User: What surface does this minibinder cover on its target, a PadR-like transcriptional regulator from Methanomicrobia?

Target: MKEVWKFAPENGKERGFLTILILHSLDREPKSGYDLLKEIEEKTNGAWVPNKGTLYPILKSLEEEGQIQVKEIGKRSKRIYELTDSGRQTISDLRDKKEVSEARVNFFKKMHLEIFGEENISFINLMMDMRFYVEDLPAEKKEKAIGMISSTFEEIKRL

Starting binder: SLETVSENKKRLLDFMADSISENFGDDEDDIEDAIKFFLAKVGLTLEEVEEDDEDEEKAQKTLQLSSFAGFELLNFVQKLVS

Structure prediction before any mutation:
Amino acid sequence: MKEVWKFAPENGKERGFLTILILHSLDREPKSGYDLLKEIEEKTNGAWVPNKGTLYPILKSLEEEGQIQVKEIGKRSKRIYELTDSGRQTISDLRDKKEVSEARVNFFKKMHLEIFGEENISFINLMMDMRFYVEDLPAEKKEKAIGMISSTFEEIKRL
Amino acid sequence: SLETVSENKKRLLDFMADSISENFGDDEDDIEDAIKFFLAKVGLTLEEVEEDDEDEEKAQKTLQLSSFAGFELLNFVQKLVS
């Protein structure tokens, strides 16, 4: 199946990626537009954040469509947004329809091999597998795993 | 060669654009923002990836680093379905 996730607000330009970032973040907890910008900045290690002129119109559109609402007015008159029942349903529907394209994964693996070459690819693939596996561990196990990796790295340095 | 590195940079950016379009919609500004997001997660700007380098070794390292943004994108999509 090649059906993809789409979100197309009726009344404007489609900003599907940023919209999903916003809805996903508000699903975890209510927050302001400023908080959203800071969260994205943190996730990109300070290298990129969306323009305020892009983010705030999306928030306004989501509010007008009934996907989010103002939960309260916080300090400095900032608007604290939360998902409505409609917004939570939108996220749930997107999750139910999403699937990772096997064709896209295979295309990328082939390109990745071409970029790194056969000599290096086994090590690079191991490192990426380890990174994503460790990231998904519970915090307690993650700390232990990082310690094990660090110890192994110190041993490799002495070869 | 510099030509091969340049071709692989285009292939990588096309892969990211196609994957984003398939998963999140086909608005060009949104696709560009998504590419910038994933490149930023690995410490790159879109301008750095699109830059024509005269040093093949530097260009190859940029390509290698940018390919990790492809992993970030695939992992992000996978986490949305789980």

Model: It covers a largely helical surface, running from target F17 and W48 across F108 and M111 to F132. All structures and outcomes here come from computational prediction, so real binding may differ. Each design makes swaps in the parent sequence, the best binder so far, and is compared with it.

User: Binder G70, in helix 4, only grazes target F108. What does G70A do?

Model: The predicted effect is positive, and G70A joins the parent sequence. The added methyl rests against F108, probably filling a small gap, and alanine also suits a helix better than glycine.

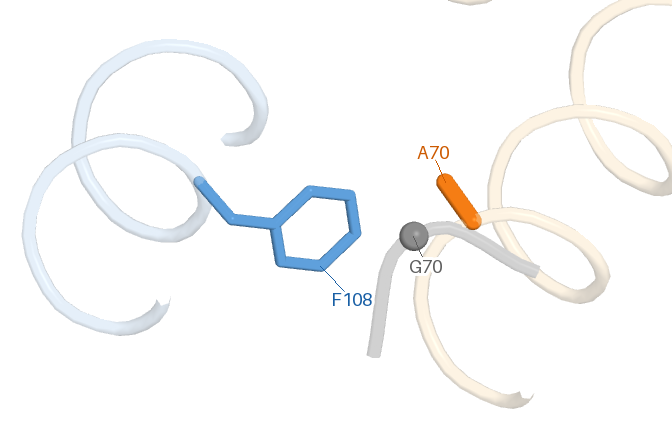
G70A beside target F108, with the old side chain gray, the new one orange and target residues blue. Each close-up shows one of several predicted models, with close polar atoms joined by dashes; the text counts only contacts that most of the models share.

User: What about K41H+F71P+K79E? Binder K41 skims target K43, T44 and N45, F71 lies against target F108, M128 and F132, and K79 pairs with target E135.

Model: This design is a far poorer predicted binder, with no reliable placement on the target. Proline may disrupt helix 4 while removing an aromatic contact, and glutamate could repel E135, but the swaps cannot be judged separately.

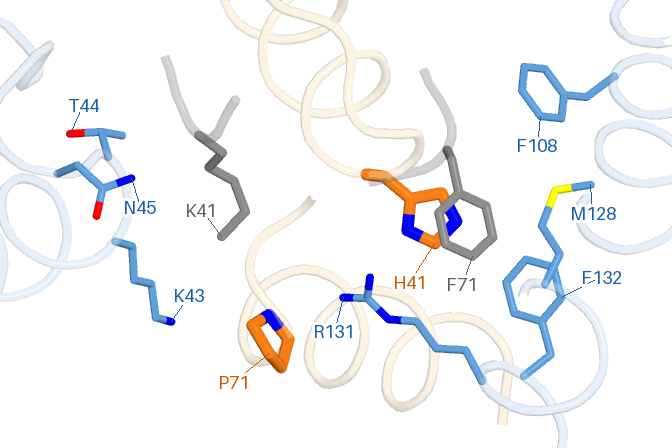
F71P and K41H overlaid on the parent's pose, near target F108, M128, F132 and T44.

User: And G25K, at a binder loop glycine that just brushes target K6?

Model: The predicted effect is strongly negative. The lysine reaches target E14 and R15, but binder D30 loses its hydrogen bonds to the backbone of target F17 and L18. The loop may need glycine's flexibility to position D30.

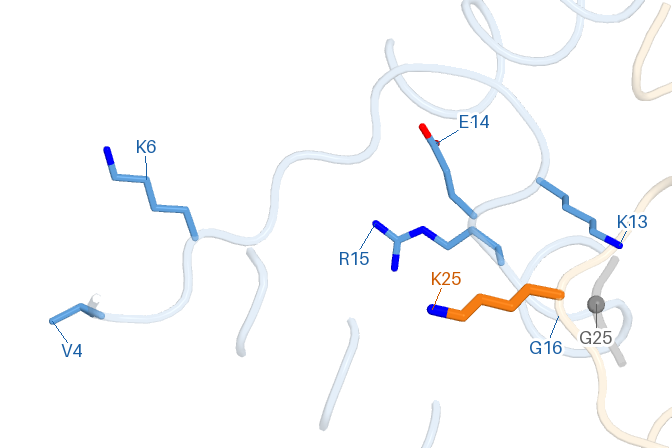
G25K near target K6, E14 and R15.

User: Binder S67 touches target F116. How does S67T fare?

Model: It is a poorer predicted binder, although threonine adds contacts with target F108 and H112. Those gains don't explain the result; perhaps the branched side chain sits awkwardly in the helix.

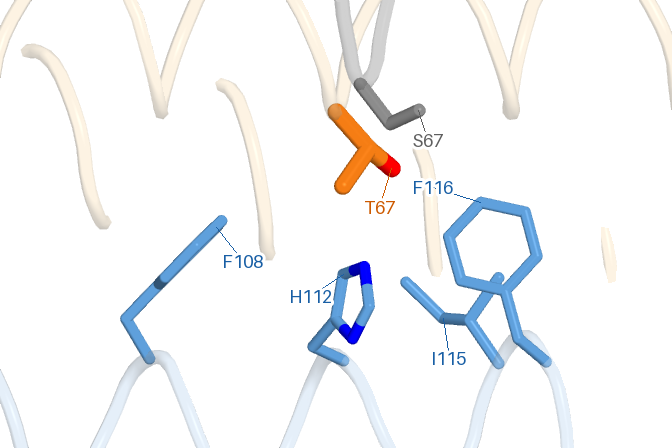
S67T among target F108, H112 and F116.

User: What does K41Y alone do to the binder's light contact with target K43, T44 and N45?

Model: The predicted effect is large and negative. Tyrosine leans on K43, while binder D30 loses its hydrogen bond to target L18. The ring might displace helix 2, though the contacts hardly account for so large a drop.

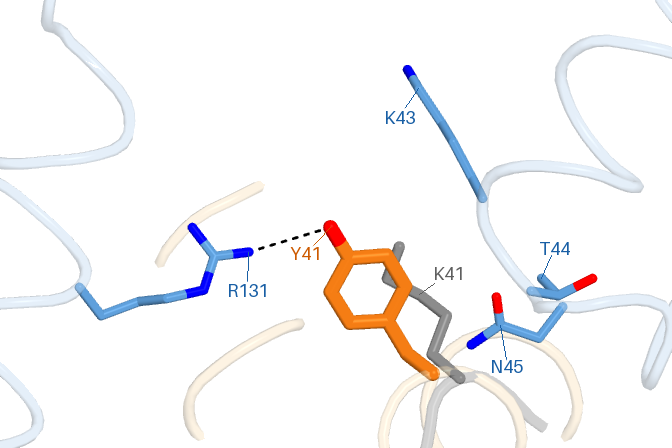
K41Y beside target K43, T44 and N45.

User: Binder D33 forms a salt bridge with target R15 and touches target W48. What happens with D33Y?

Model: That gives a poorer predicted binder. Tyrosine contacts target L18 and W48, but the salt bridge is gone, and binder K36 leaves W48. Charge pairing seems more useful here than extra bulk.

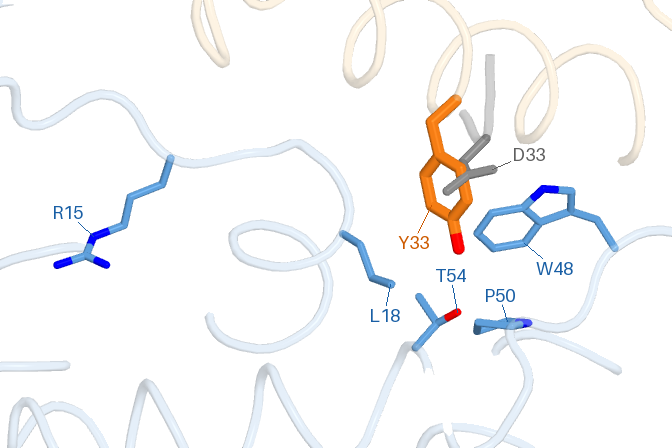
D33Y near target R15, L18 and W48.

User: How about F15D+F24L+K36Q? Binder F15 nestles among target R104, F107, F108 and M111, F24 meets target G16, F17 and I20, and K36 lies on target W48.

Model: Together their predicted effect is strongly negative, and no dependable pose emerges. Putting aspartate into a mostly hydrophobic patch is a plausible cause, but either of the other swaps could contribute.

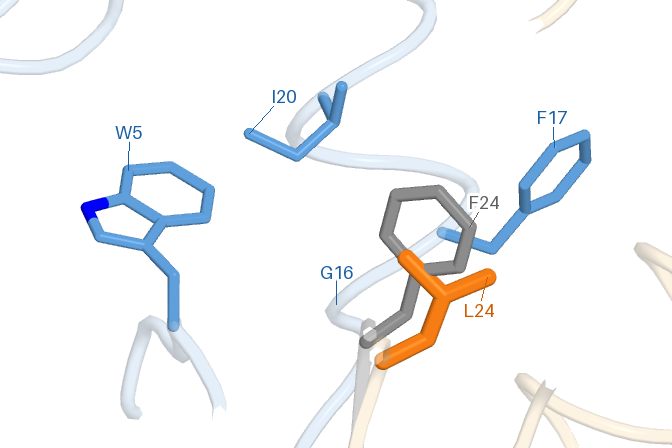
F24L overlaid on the parent's pose, near target G16, F17 and I20.

User: And F24T+K41R+L74K? Besides those contacts of binder F24 and K41, this involves L74, which sits against target R104, V105 and F108.

Model: It is a much poorer predicted binder, whose position on the target is uncertain. Threonine removes an aromatic ring and lysine brings positive charge near R104. Either could be costly, but no single swap can be blamed.

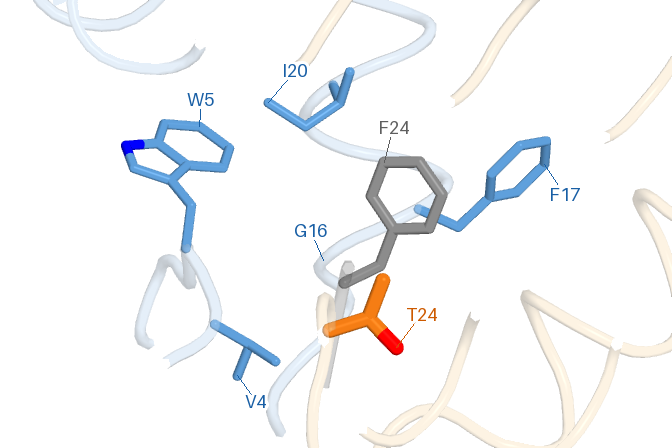
F24T overlaid on the parent's pose, beside target G16, F17 and I20.

User: Binder K79 makes a salt bridge with target E135. What does K79R change?

Model: The predicted effect is negative. Arginine pairs with target D136 instead, and binder V81 loses touch with target K97. Keeping the charge apparently isn't enough, perhaps because the bulkier group shifts the helix end.

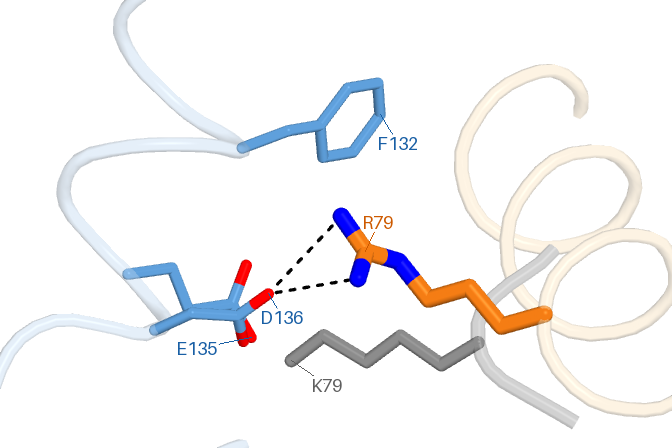
K79R near target E135 and D136.

User: What about R11Q, where the binder's arginine touches target M111 and pairs with target E114?

Model: R11Q makes a poorer predicted binder. Glutamine keeps the M111 contact but cannot form the salt bridge, which is the likely cost.

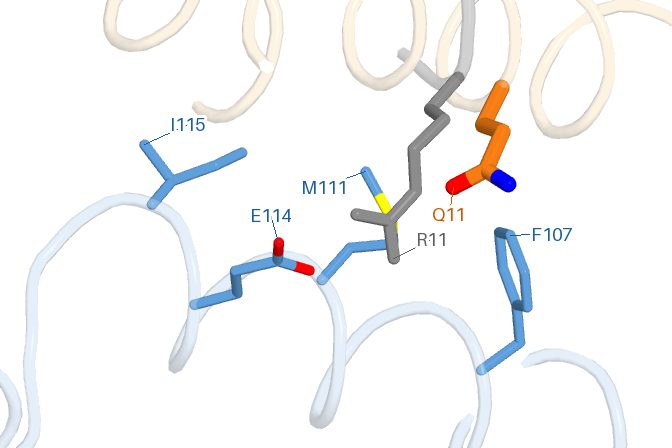
R11Q beside target M111 and E114.

User: Binder N75 rests on target R131. How does N75I compare?

Model: The predicted effect is about neutral, so the parent sequence stays. Isoleucine touches both R131 and target F132, suggesting that the position tolerates a hydrophobic side chain without gaining much from it.

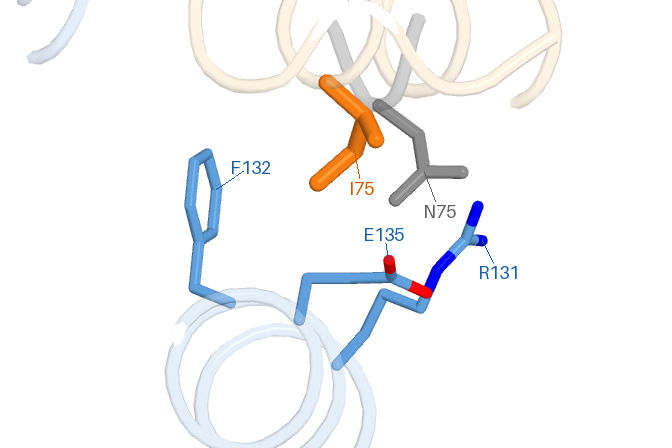
N75I near target R131, F132 and E135.

User: And L74G by itself, at the binder leucine against target R104, V105 and F108?

Model: The result is a far poorer predicted binder. Glycine makes no lasting contact with the target, probably leaving a cavity and loosening helix 4.

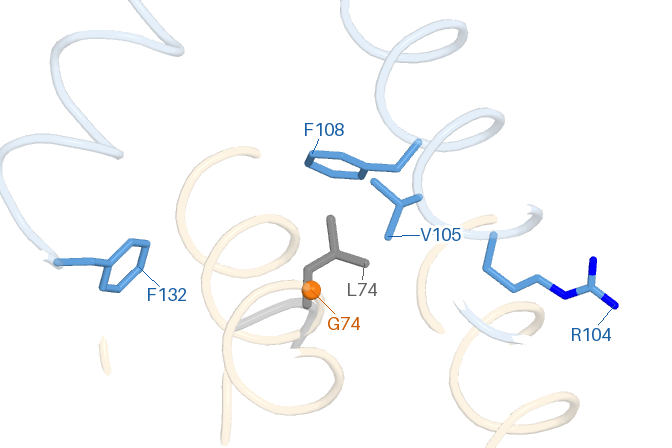
L74G facing target R104, V105 and F108.

User: What does F15Y do where the binder's ring meets target R104, F107, F108 and M111?

Model: Its predicted effect is negative. Tyrosine keeps the same neighbors, so the contacts offer no explanation. Its hydroxyl may be hard to accommodate in this greasy patch.

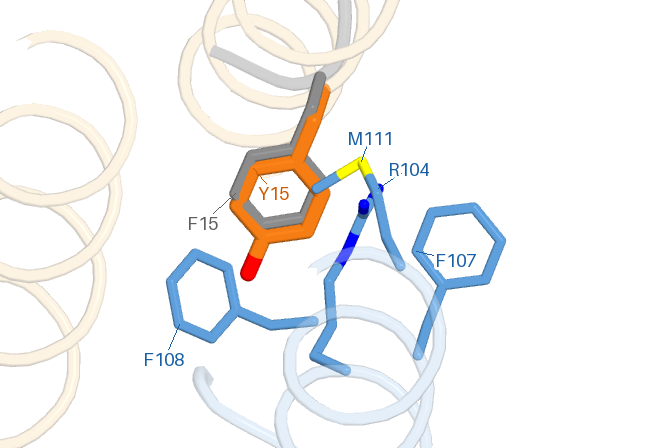
F15Y among target R104, F107, F108 and M111.

User: Binder K36 lies along target W48. What comes of K36L?

Model: A much poorer predicted binder, with no trustworthy pose to inspect. Lysine can lay its chain and positive charge against a tryptophan ring, an interaction that leucine may be unable to replace.

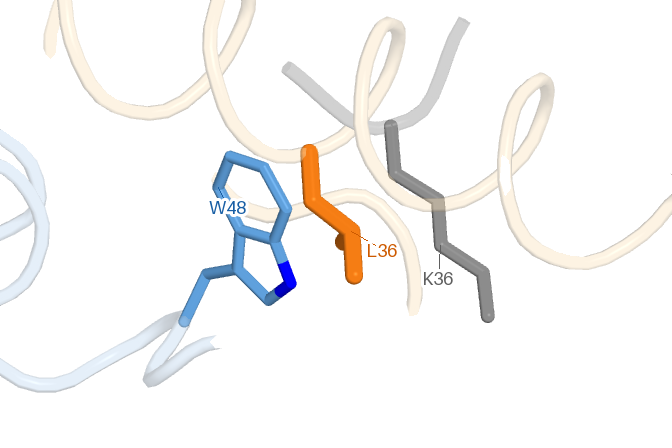
K36L beside target W48.

User: Binder D30 touches target R15 and hydrogen-bonds to the backbone of target G16, F17 and L18. How does D30N do?

Model: The predicted effect is negative. Of those bonds, asparagine keeps only the one to F17. A carboxylate can accept hydrogen bonds on both oxygens, which likely suits the exposed backbone NH groups at the start of this target helix.

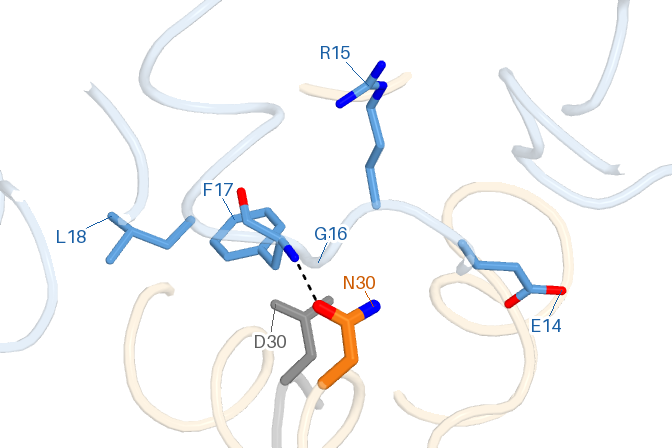
D30N against target G16, F17 and L18.

User: What about N23F? Binder N23 has only glancing contact with target W5 and K97.

Model: This is a better predicted binder, and N23F enters the parent sequence alongside G70A. The ring settles against target K97, V100 and S101. Covering that surface seems to outweigh the loss of binder E22's salt bridge with target R104.

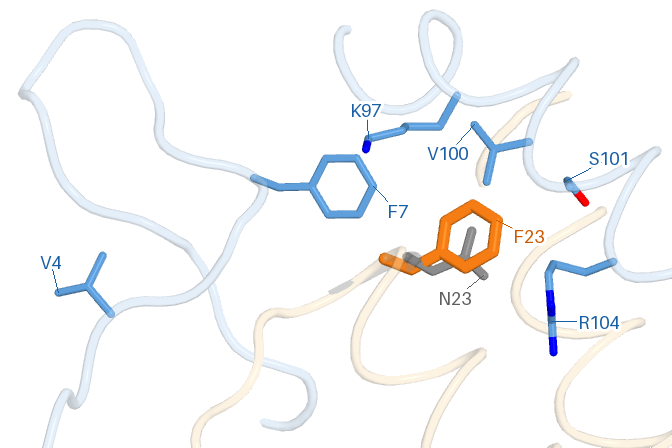
N23F near target K97, V100 and S101.

User: And N75V+Q78R+V81T? Binder N75 now touches target F132, Q78 barely reaches target S101, and V81 contacts target L94, K97 and K98.

Model: The predicted effect is positive, and all three are carried forward. Valine meets target R131, F132 and E135. Arginine lies on F132 and forms a salt bridge with target D136, while threonine keeps V81's partners and adds S101. The new charge pair may help, but no swap is tested alone.

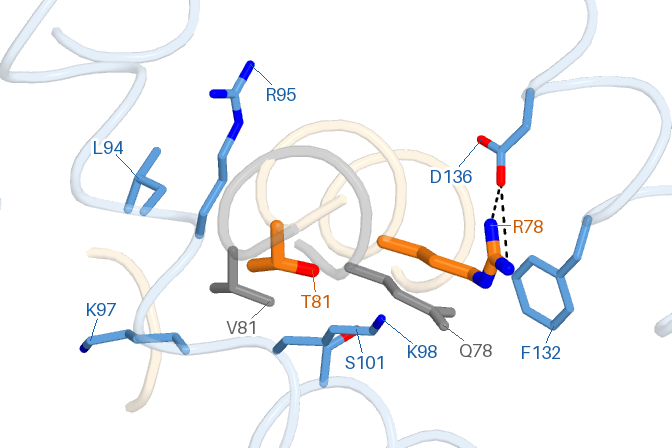
V81T and Q78R near target L94, K97, K98, S101, F132 and D136.

User: Which design is best overall?

Model: The one with N23F+G70A+N75V+Q78R+V81T. It is a far better predicted binder than the starting sequence, with a confidently modelled interface.

Final binder: SLETVSENKKRLLDFMADSISEFFGDDEDDIEDAIKFFLAKVGLTLEEVEEDDEDEEKAQKTLQLSSFAAFELLVFVRKLTS

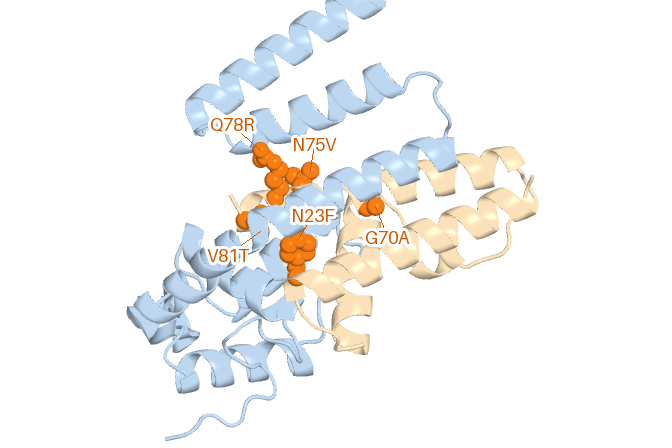
The final complex, with the target pale blue, the binder pale orange and side chains that differ from the start as orange spheres.

User: So what does this target want from a binder?

Model: The predictions favor hydrophobic packing around target F108, supplied by binder F15, A70, F71 and L74, and a phenylalanine at binder position 23 against target K97 and V100. Binder F24 and F37 cover target F17, though neither is varied alone.

They also favor specific charged partners: binder D30 for the backbone of target G16 to L18, D33 for target R15, K36 for target W48, R11 for target E114 and K79 near target E135. Binder R78 facing target D136 has support only as part of a combination.

In the binder, they argue against replacing G25 with lysine, stripping the side chain from L74, neutralizing D30 or R11, and putting leucine at 36 or tyrosine at 15, 33 or 41. Even the conservative S67T and K79R give poorer predicted binders, so similar chemistry or added contacts alone do not ensure a gain.